Target, a DUF302 domain-containing protein from Planococcaceae: MNTYIKETTKTRNEAIQAIEISLQQAKFGVLWNFDLSAKLEEKGVQPPAPYTVLEVCKPSIAANVLNESLLAGAFLPCKIVVYEEDEVIKIAMPLPTKLMEGFDNERILTEVKEAEQQLIRCIDQAAD

Starting nanobody, numbered sequentially along its chain: EVQLVESGGGLVQAGGSLRLSCVASGISVDGYMMAWYRQPPGNERDWVATINDLGTYYADSVKGRFTVSRDNAKNTLYLQMNSLEPEDTATYYCWDWMTDIWGQGTLVTVSS

Backbone model:
């Protein structure tokens, strides 16, 4: 699976705040912010590392993808994760163009490529 | 038909306060993501604050001075602006994420 990954010197919480801000500036909504590692600890399961999952969306892109294929909606919304690995904080996103290339649909790929490019810029800005 | 109408702008001295209102029709301010943006004279429209189901979020330049809130009974989004500075001079717009609809804006001028 092809994934965009960026390292940052920020703490995990600072990186989450930075990505949420850059997403707002790009008009992406954060639909879900889930501290998976904290949830595992709450339930008595030791997580291997601090780990947060974000789900992000721009309604027009989502609507255009669904209009082409309802099944493609299974890959929506876009997912960004913020986690610690080897004492470094990483911001990572599975590339929507790679997730959806199997649909062999040019309109889907055009929509998600635009979203992907915008989201990569958001991640780059947040990591700086 | 979705409409957003901002009001409450005006001329204020530095250090002063204003409260902006955005009255929504055709949508509810509850349950969706809405935001305030501002456009300083001769500049691009900048994000200011967001309210959604997860909470409230602020640009660094306004954090601690501005507060976004909503009143479901009046279907109105608010921006409380305190400790205003000349750099806050701009036309302020409310924006609805789901519909991508903007209001017409309300001008805030902060004088020295």

The site on the target includes a helical face (Gln17, Glu20, Ile21, Gln24, Gln25), a loop (Lys27, Phe28) and a strand running from Gly29 to Asn33, with Cys57 to Pro59 nearby. Every structure and binding outcome here comes from computation, with nothing measured. Each round changes the current lead, which at first is the starting nanobody.

Q: What does N52S/W95A do, in CDR2 and CDR3?

A: It is predicted to bind far worse, and the model cannot place the binder reliably. Asn52 only grazes the target, whereas Trp95 lies against target Lys27. A broad ring suits lysine's long hydrocarbon stem, so its removal is the likelier cause, though the changes are not separated.

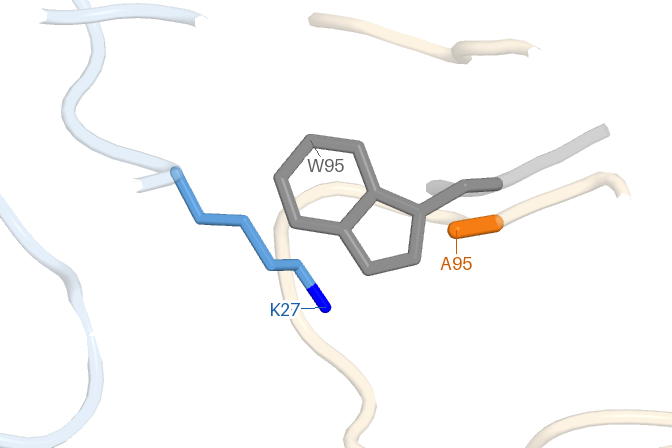
W95A beside target Lys27, with the old side chain gray, the new one orange and target residues blue. Dashes in these pictures mark polar contacts in a single prediction; the text goes by what most predictions agree on, which may be fewer bonds.

Q: How does Y57A/Y58N/W95S fare?

A: This is a much poorer predicted binder, again with no dependable placement. Three aromatic rings go at once: Tyr57 from target Glu20, Trp95 from target Lys27, and Tyr58 from the fringe of target Ile21. The smaller replacements probably cannot cover the same surface.

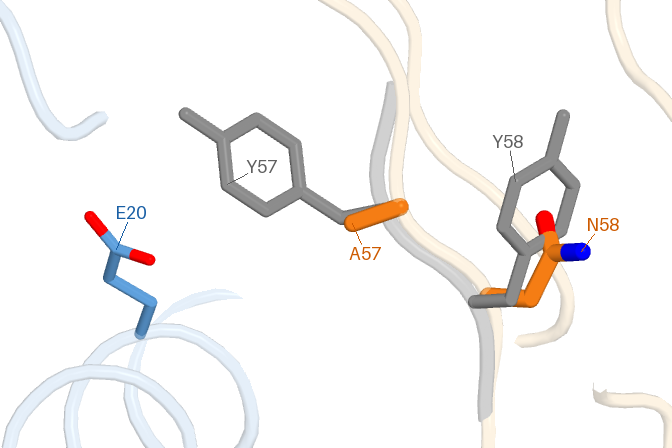
Y57A/Y58N near target Glu20, with the variant laid onto the earlier design's pose.

Q: What about L54I/Y57A, both in CDR2?

A: The pair is predicted to weaken binding, and its position on the target is uncertain. In the lead, Leu54 rests on target Val30 and Trp32. Isoleucine stays hydrophobic but branches nearer the backbone, while alanine removes the ring covering target Glu20. Either could matter.

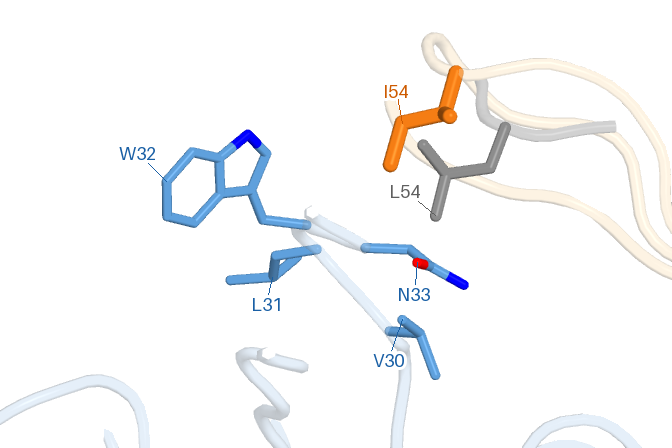
L54I beside target Val30, Leu31, Trp32 and Asn33.

Q: And T50R/L54R/W97F, across CDR2 and CDR3?

A: Predicted binding is far worse, with no trustworthy complex to inspect. Long, charged arginines replace Thr50, which hydrogen-bonds to target Gln24, and the hydrophobic Leu54. Trp97 hydrogen-bonds to the target's Lys27 backbone and contacts its Gly29, Leu31, Cys57 and Pro59. Phenylalanine is smaller and lacks the ring NH needed for that bond.

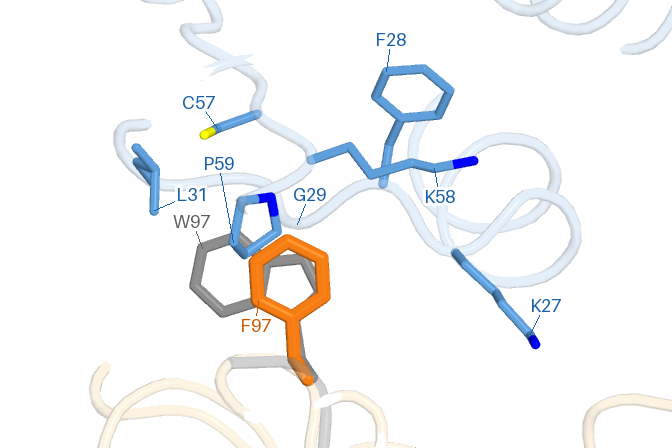
W97F amid target Lys27 to Gly29, Leu31 and Cys57 to Pro59, with the variant laid onto the earlier pose.

Q: What comes of V29E/T50G, in CDR1 and CDR2?

A: It is predicted to bind better and becomes the current lead. Binder position 29 makes no lasting contact either way. Gly50 gives up threonine's hydrogen bond to target Gln24, and Tyr37 loses its bond to that residue's backbone. However, Met33 now reaches target Gln24, Leu54 target Asn33, and Tyr57 target Ile21. Removing a side chain may let its neighbours settle closer.

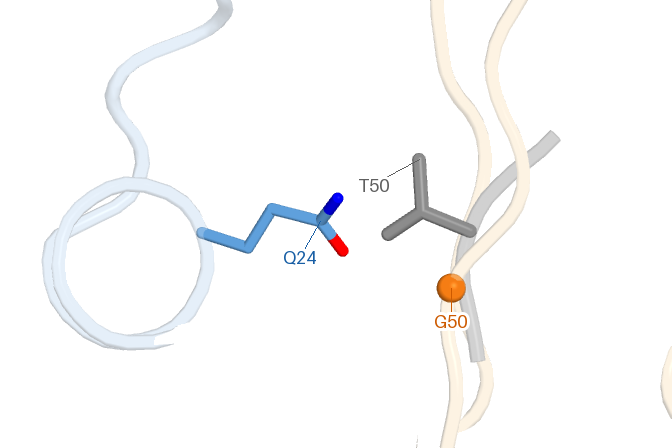
T50G next to target Gln24.

Q: What happens with G50T/D100E?

A: Binding is predicted to weaken. The restored threonine presses on target Gln24, the new contacts of Leu54 and Tyr57 vanish, and Trp97 loses its backbone hydrogen bond. In CDR3, the longer Glu100 hydrogen-bonds to target Ser60, replacing aspartate's salt bridge with target Lys27. The pattern fits crowding at position 50, although Glu100 may contribute.

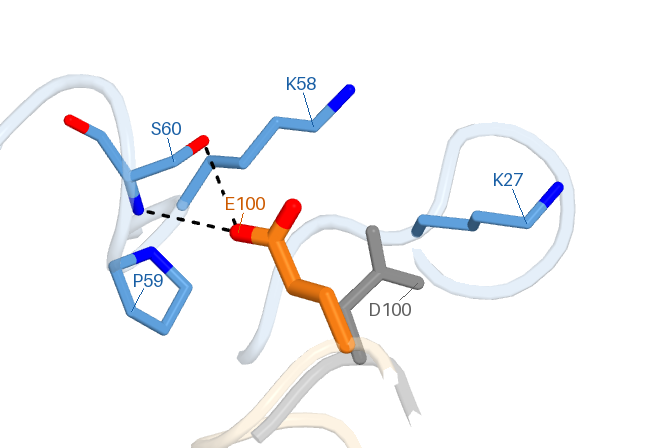
D100E with target Lys27, Lys58, Pro59 and Ser60.

Q: How does the lead respond to N52K/W95R?

A: The result is a far poorer predicted binder that the model cannot dock with certainty. Asn52, now hydrogen-bonded to target Glu20, becomes a longer lysine. Arginine replaces the ring against target Lys27, where like charges could repel. Small, polar and positive replacements for Trp95 have all fared badly, though always alongside other changes.

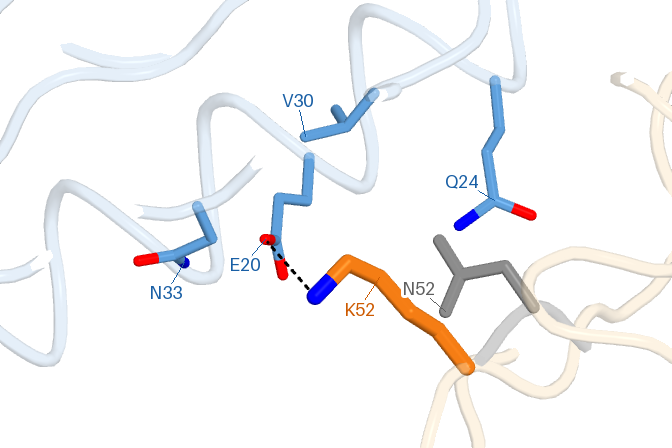
N52K near target Glu20, Gln24, Val30 and Asn33.

Q: What is the effect of M33Q/N52D, in CDR1 and CDR2?

A: It is predicted to strengthen binding, and both changes enter the current lead. Gln33 keeps methionine's packing against target Gln24 and adds a hydrogen bond, while giving up target Gly29. Asp52 switches its hydrogen bond from target Glu20 to Gln24. An exposed amide can both donate and accept hydrogen bonds, so polar partners plausibly suit it.

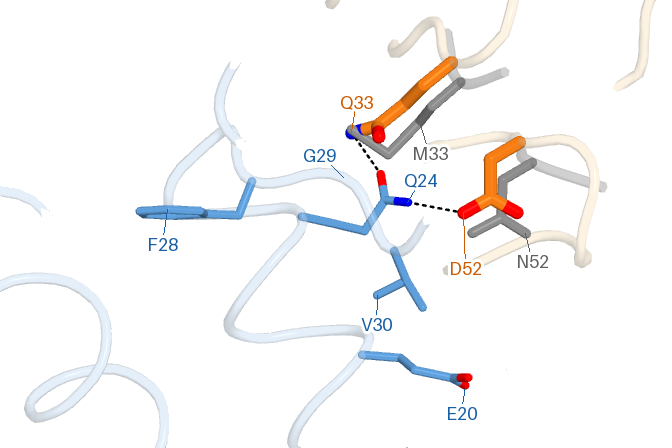
M33Q/N52D with target Glu20, Gln24 and Phe28 to Val30.

Q: Where does Y58F/D100T leave the design?

A: It is predicted to bind much worse, with no reliable arrangement on the target. Tyr58, only brushing target Ile21, loses its hydroxyl. Neutral threonine cannot make Asp100's salt bridge to target Lys27. These contacts alone may not explain so large a drop.

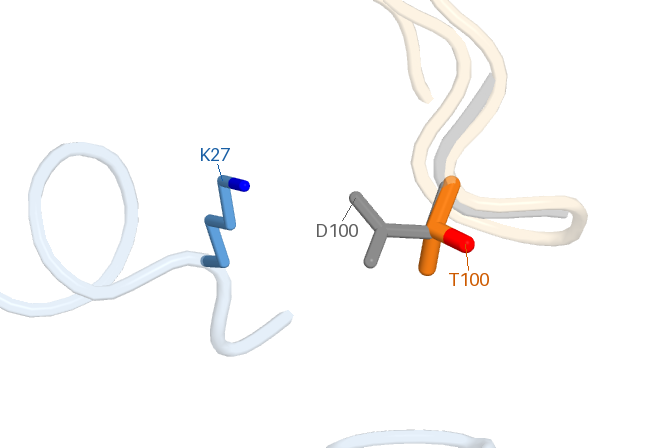
D100T near target Lys27, with the variant laid onto the earlier pose.

Q: What follows from Y57T/Y58L in CDR2?

A: Predicted binding weakens sharply. Tyr57 spans target Glu20, Ile21 and Gln24, whereas threonine offers only a hydrogen bond to Gln24. Framework Trp47 gains a bond there too, but Gln33 and Asp52 lose theirs, and binder Tyr32 leaves target Val30. Leu58 stays peripheral. New hydrogen bonds apparently do not replace a ring's coverage.

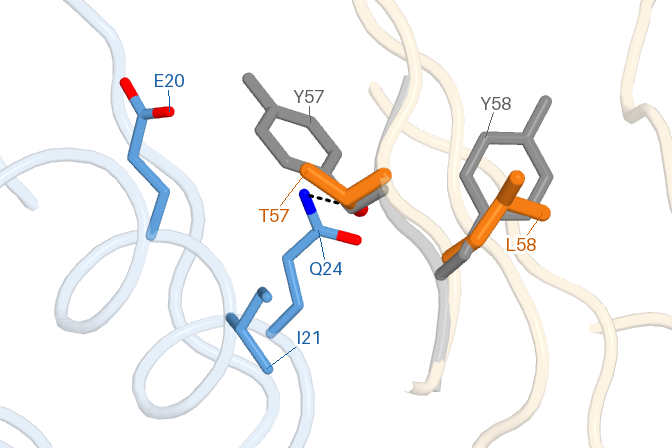
Y57T/Y58L with target Glu20, Ile21 and Gln24.

Q: How about Y32F/G50S, in CDR1 and CDR2?

A: This is a poorer predicted binder. Binder Tyr32 hydrogen-bonds to the target's Val30 backbone and touches its Val30 and Leu31. Phenylalanine, lacking the hydroxyl, keeps only Leu31. Ser50 gains a hydrogen bond to target Gln24, but Gln33 stops packing there and Trp97 leaves target Phe28.

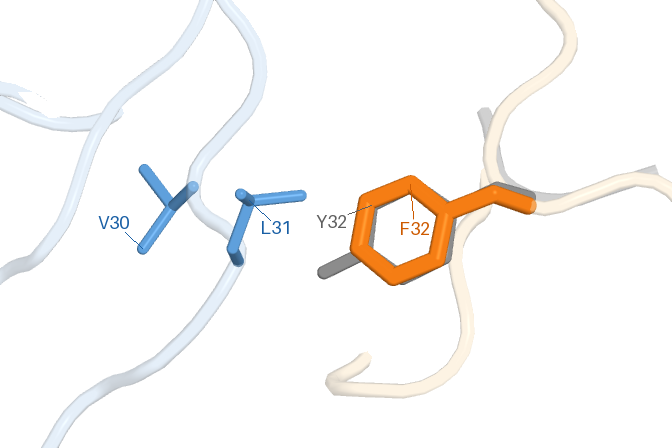
Y32F beside target Val30 and Leu31.

Q: What does Y32W/Y57K bring?

A: The variant is predicted to bind worse. Lys57 retains tyrosine's contacts along the helix and adds a salt bridge to target Glu20. But the bulkier tryptophan at binder position 32 finds no steady contact, and Gln33 loses its bond to target Gln24. The CDR1 losses may outweigh the charge pair, so lysine's own effect remains open.

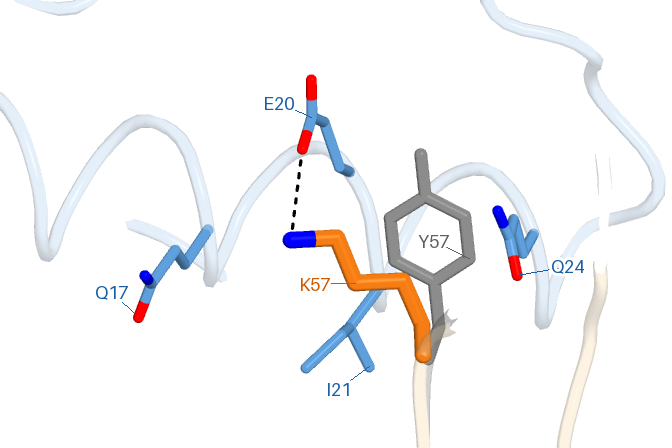
Y57K with target Gln17, Glu20, Ile21 and Gln24.

Q: What happens when the changes are Y32F/G50S/L54I?

A: They are predicted to weaken binding. Ile54 extends leucine's contact from target Val30 to Trp32 and Asn33, yet this does not rescue Y32F/G50S. Binder Phe32 makes no lasting contact. Ser50 engages target Gln24 while Gln33's packing and Asp52's hydrogen bond there disappear, suggesting competition for space.

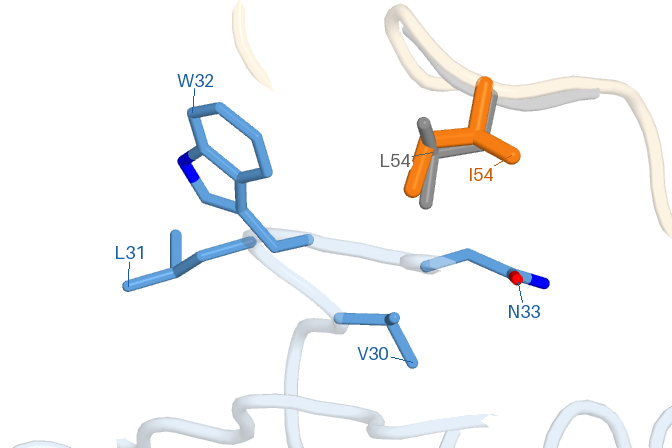
L54I alongside target Val30 to Asn33.

Q: How does S28T/D52N/L54Y compare, in CDR1 and CDR2?

A: It is a better predicted binder and takes over as the current lead. Tyr54 covers target Val30, Trp32 and Asn33 and hydrogen-bonds to the Asn33 backbone, a good match for an exposed strand. Asn52 returns to target Glu20, while Thr28 stays out of contact. Gln33 shifts its hydrogen bond from target Gln24 to the Phe28 backbone, and Tyr57 reaches target Gln17. Asp100's salt bridge is lost, so it appears dispensable here. No single change can claim the gain.

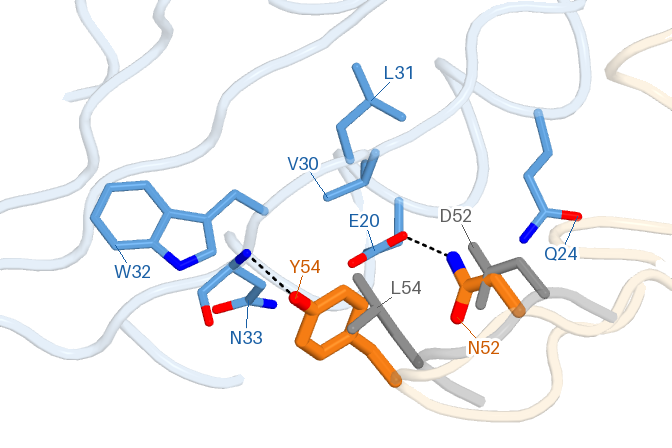
L54Y/D52N with target Glu20, Gln24 and Val30 to Asn33.

Q: What results from Y32F/G50Q/Y57E?

A: It is predicted to bind far worse. Glu57 puts a negative charge near target Glu20 and covers less of the helix. Binder Phe32 loses target Leu31. Gln50 bonds to the target's Glu20 backbone, and other new contacts gather at target Gln24, but Gln33 loses its bond to target Phe28 and Trp47 leaves target Gln25. Repulsion and crowding are both plausible causes.

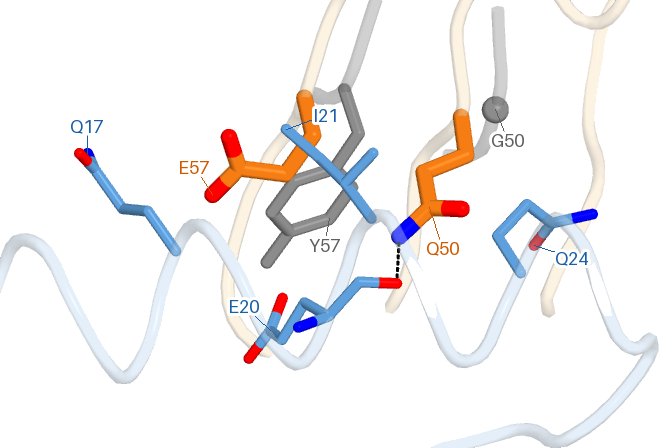
Y57E/G50Q with target Gln17, Glu20, Ile21 and Gln24.

Q: And what of G50L/Y54F in CDR2?

A: The pair makes a much poorer predicted binder. Phe54 still covers the strand and adds target Leu31, but loses the hydrogen bond to the target's Asn33 backbone. Leu50 packs against target Gln24, apparently displacing Gln33 and Tyr57 from it. A new Tyr37 hydrogen bond and Asp100's restored salt bridge do not compensate.

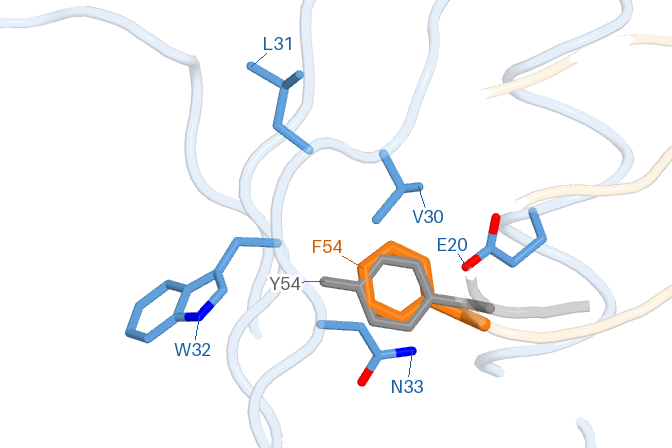
Y54F with target Glu20 and Val30 to Asn33.

The best design comes from round 14 and carries S28T/V29E/M33Q/T50G/L54Y. It is predicted to bind far better than the start, with a confidently modelled interface.

Final sequence: EVQLVESGGGLVQAGGSLRLSCVASGITEDGYQMAWYRQPPGNERDWVAGINDYGTYYADSVKGRFTVSRDNAKNTLYLQMNSLEPEDTATYYCWDWMTDIWGQGTLVTVSS

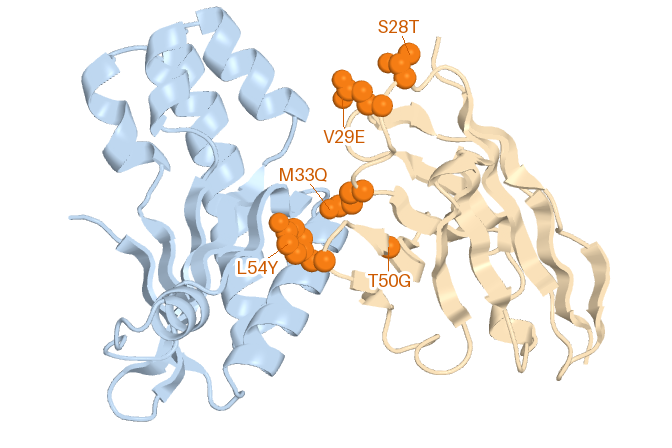
The final complex, with the target pale blue, the binder pale orange and side chains that differ from the start as orange spheres.

The predictions favor broad aromatic coverage of this target, though changes always came in groups and individual roles are inferred. Binder Trp47 and Tyr57 cover the helix, Tyr32 and Tyr54 meet the strand, and Trp95 lies against target Lys27. Trp97 stretches from the target's loop to its Pro59, which Met98 also touches. Well-placed polar groups complete the fit: binder Gln33, Tyr54 and Trp97 bond to the target's backbone, and Asn52 to its Glu20.

Binder position 50 appears to need glycine, leaving room around target Gln24, since every variant that put a side chain back is a poorer predicted binder. The predictions also argue against replacing Trp95 or Tyr32, cutting Tyr57 down to a small residue, placing an acid at position 57 beside target Glu20, or giving up packing for an extra hydrogen bond.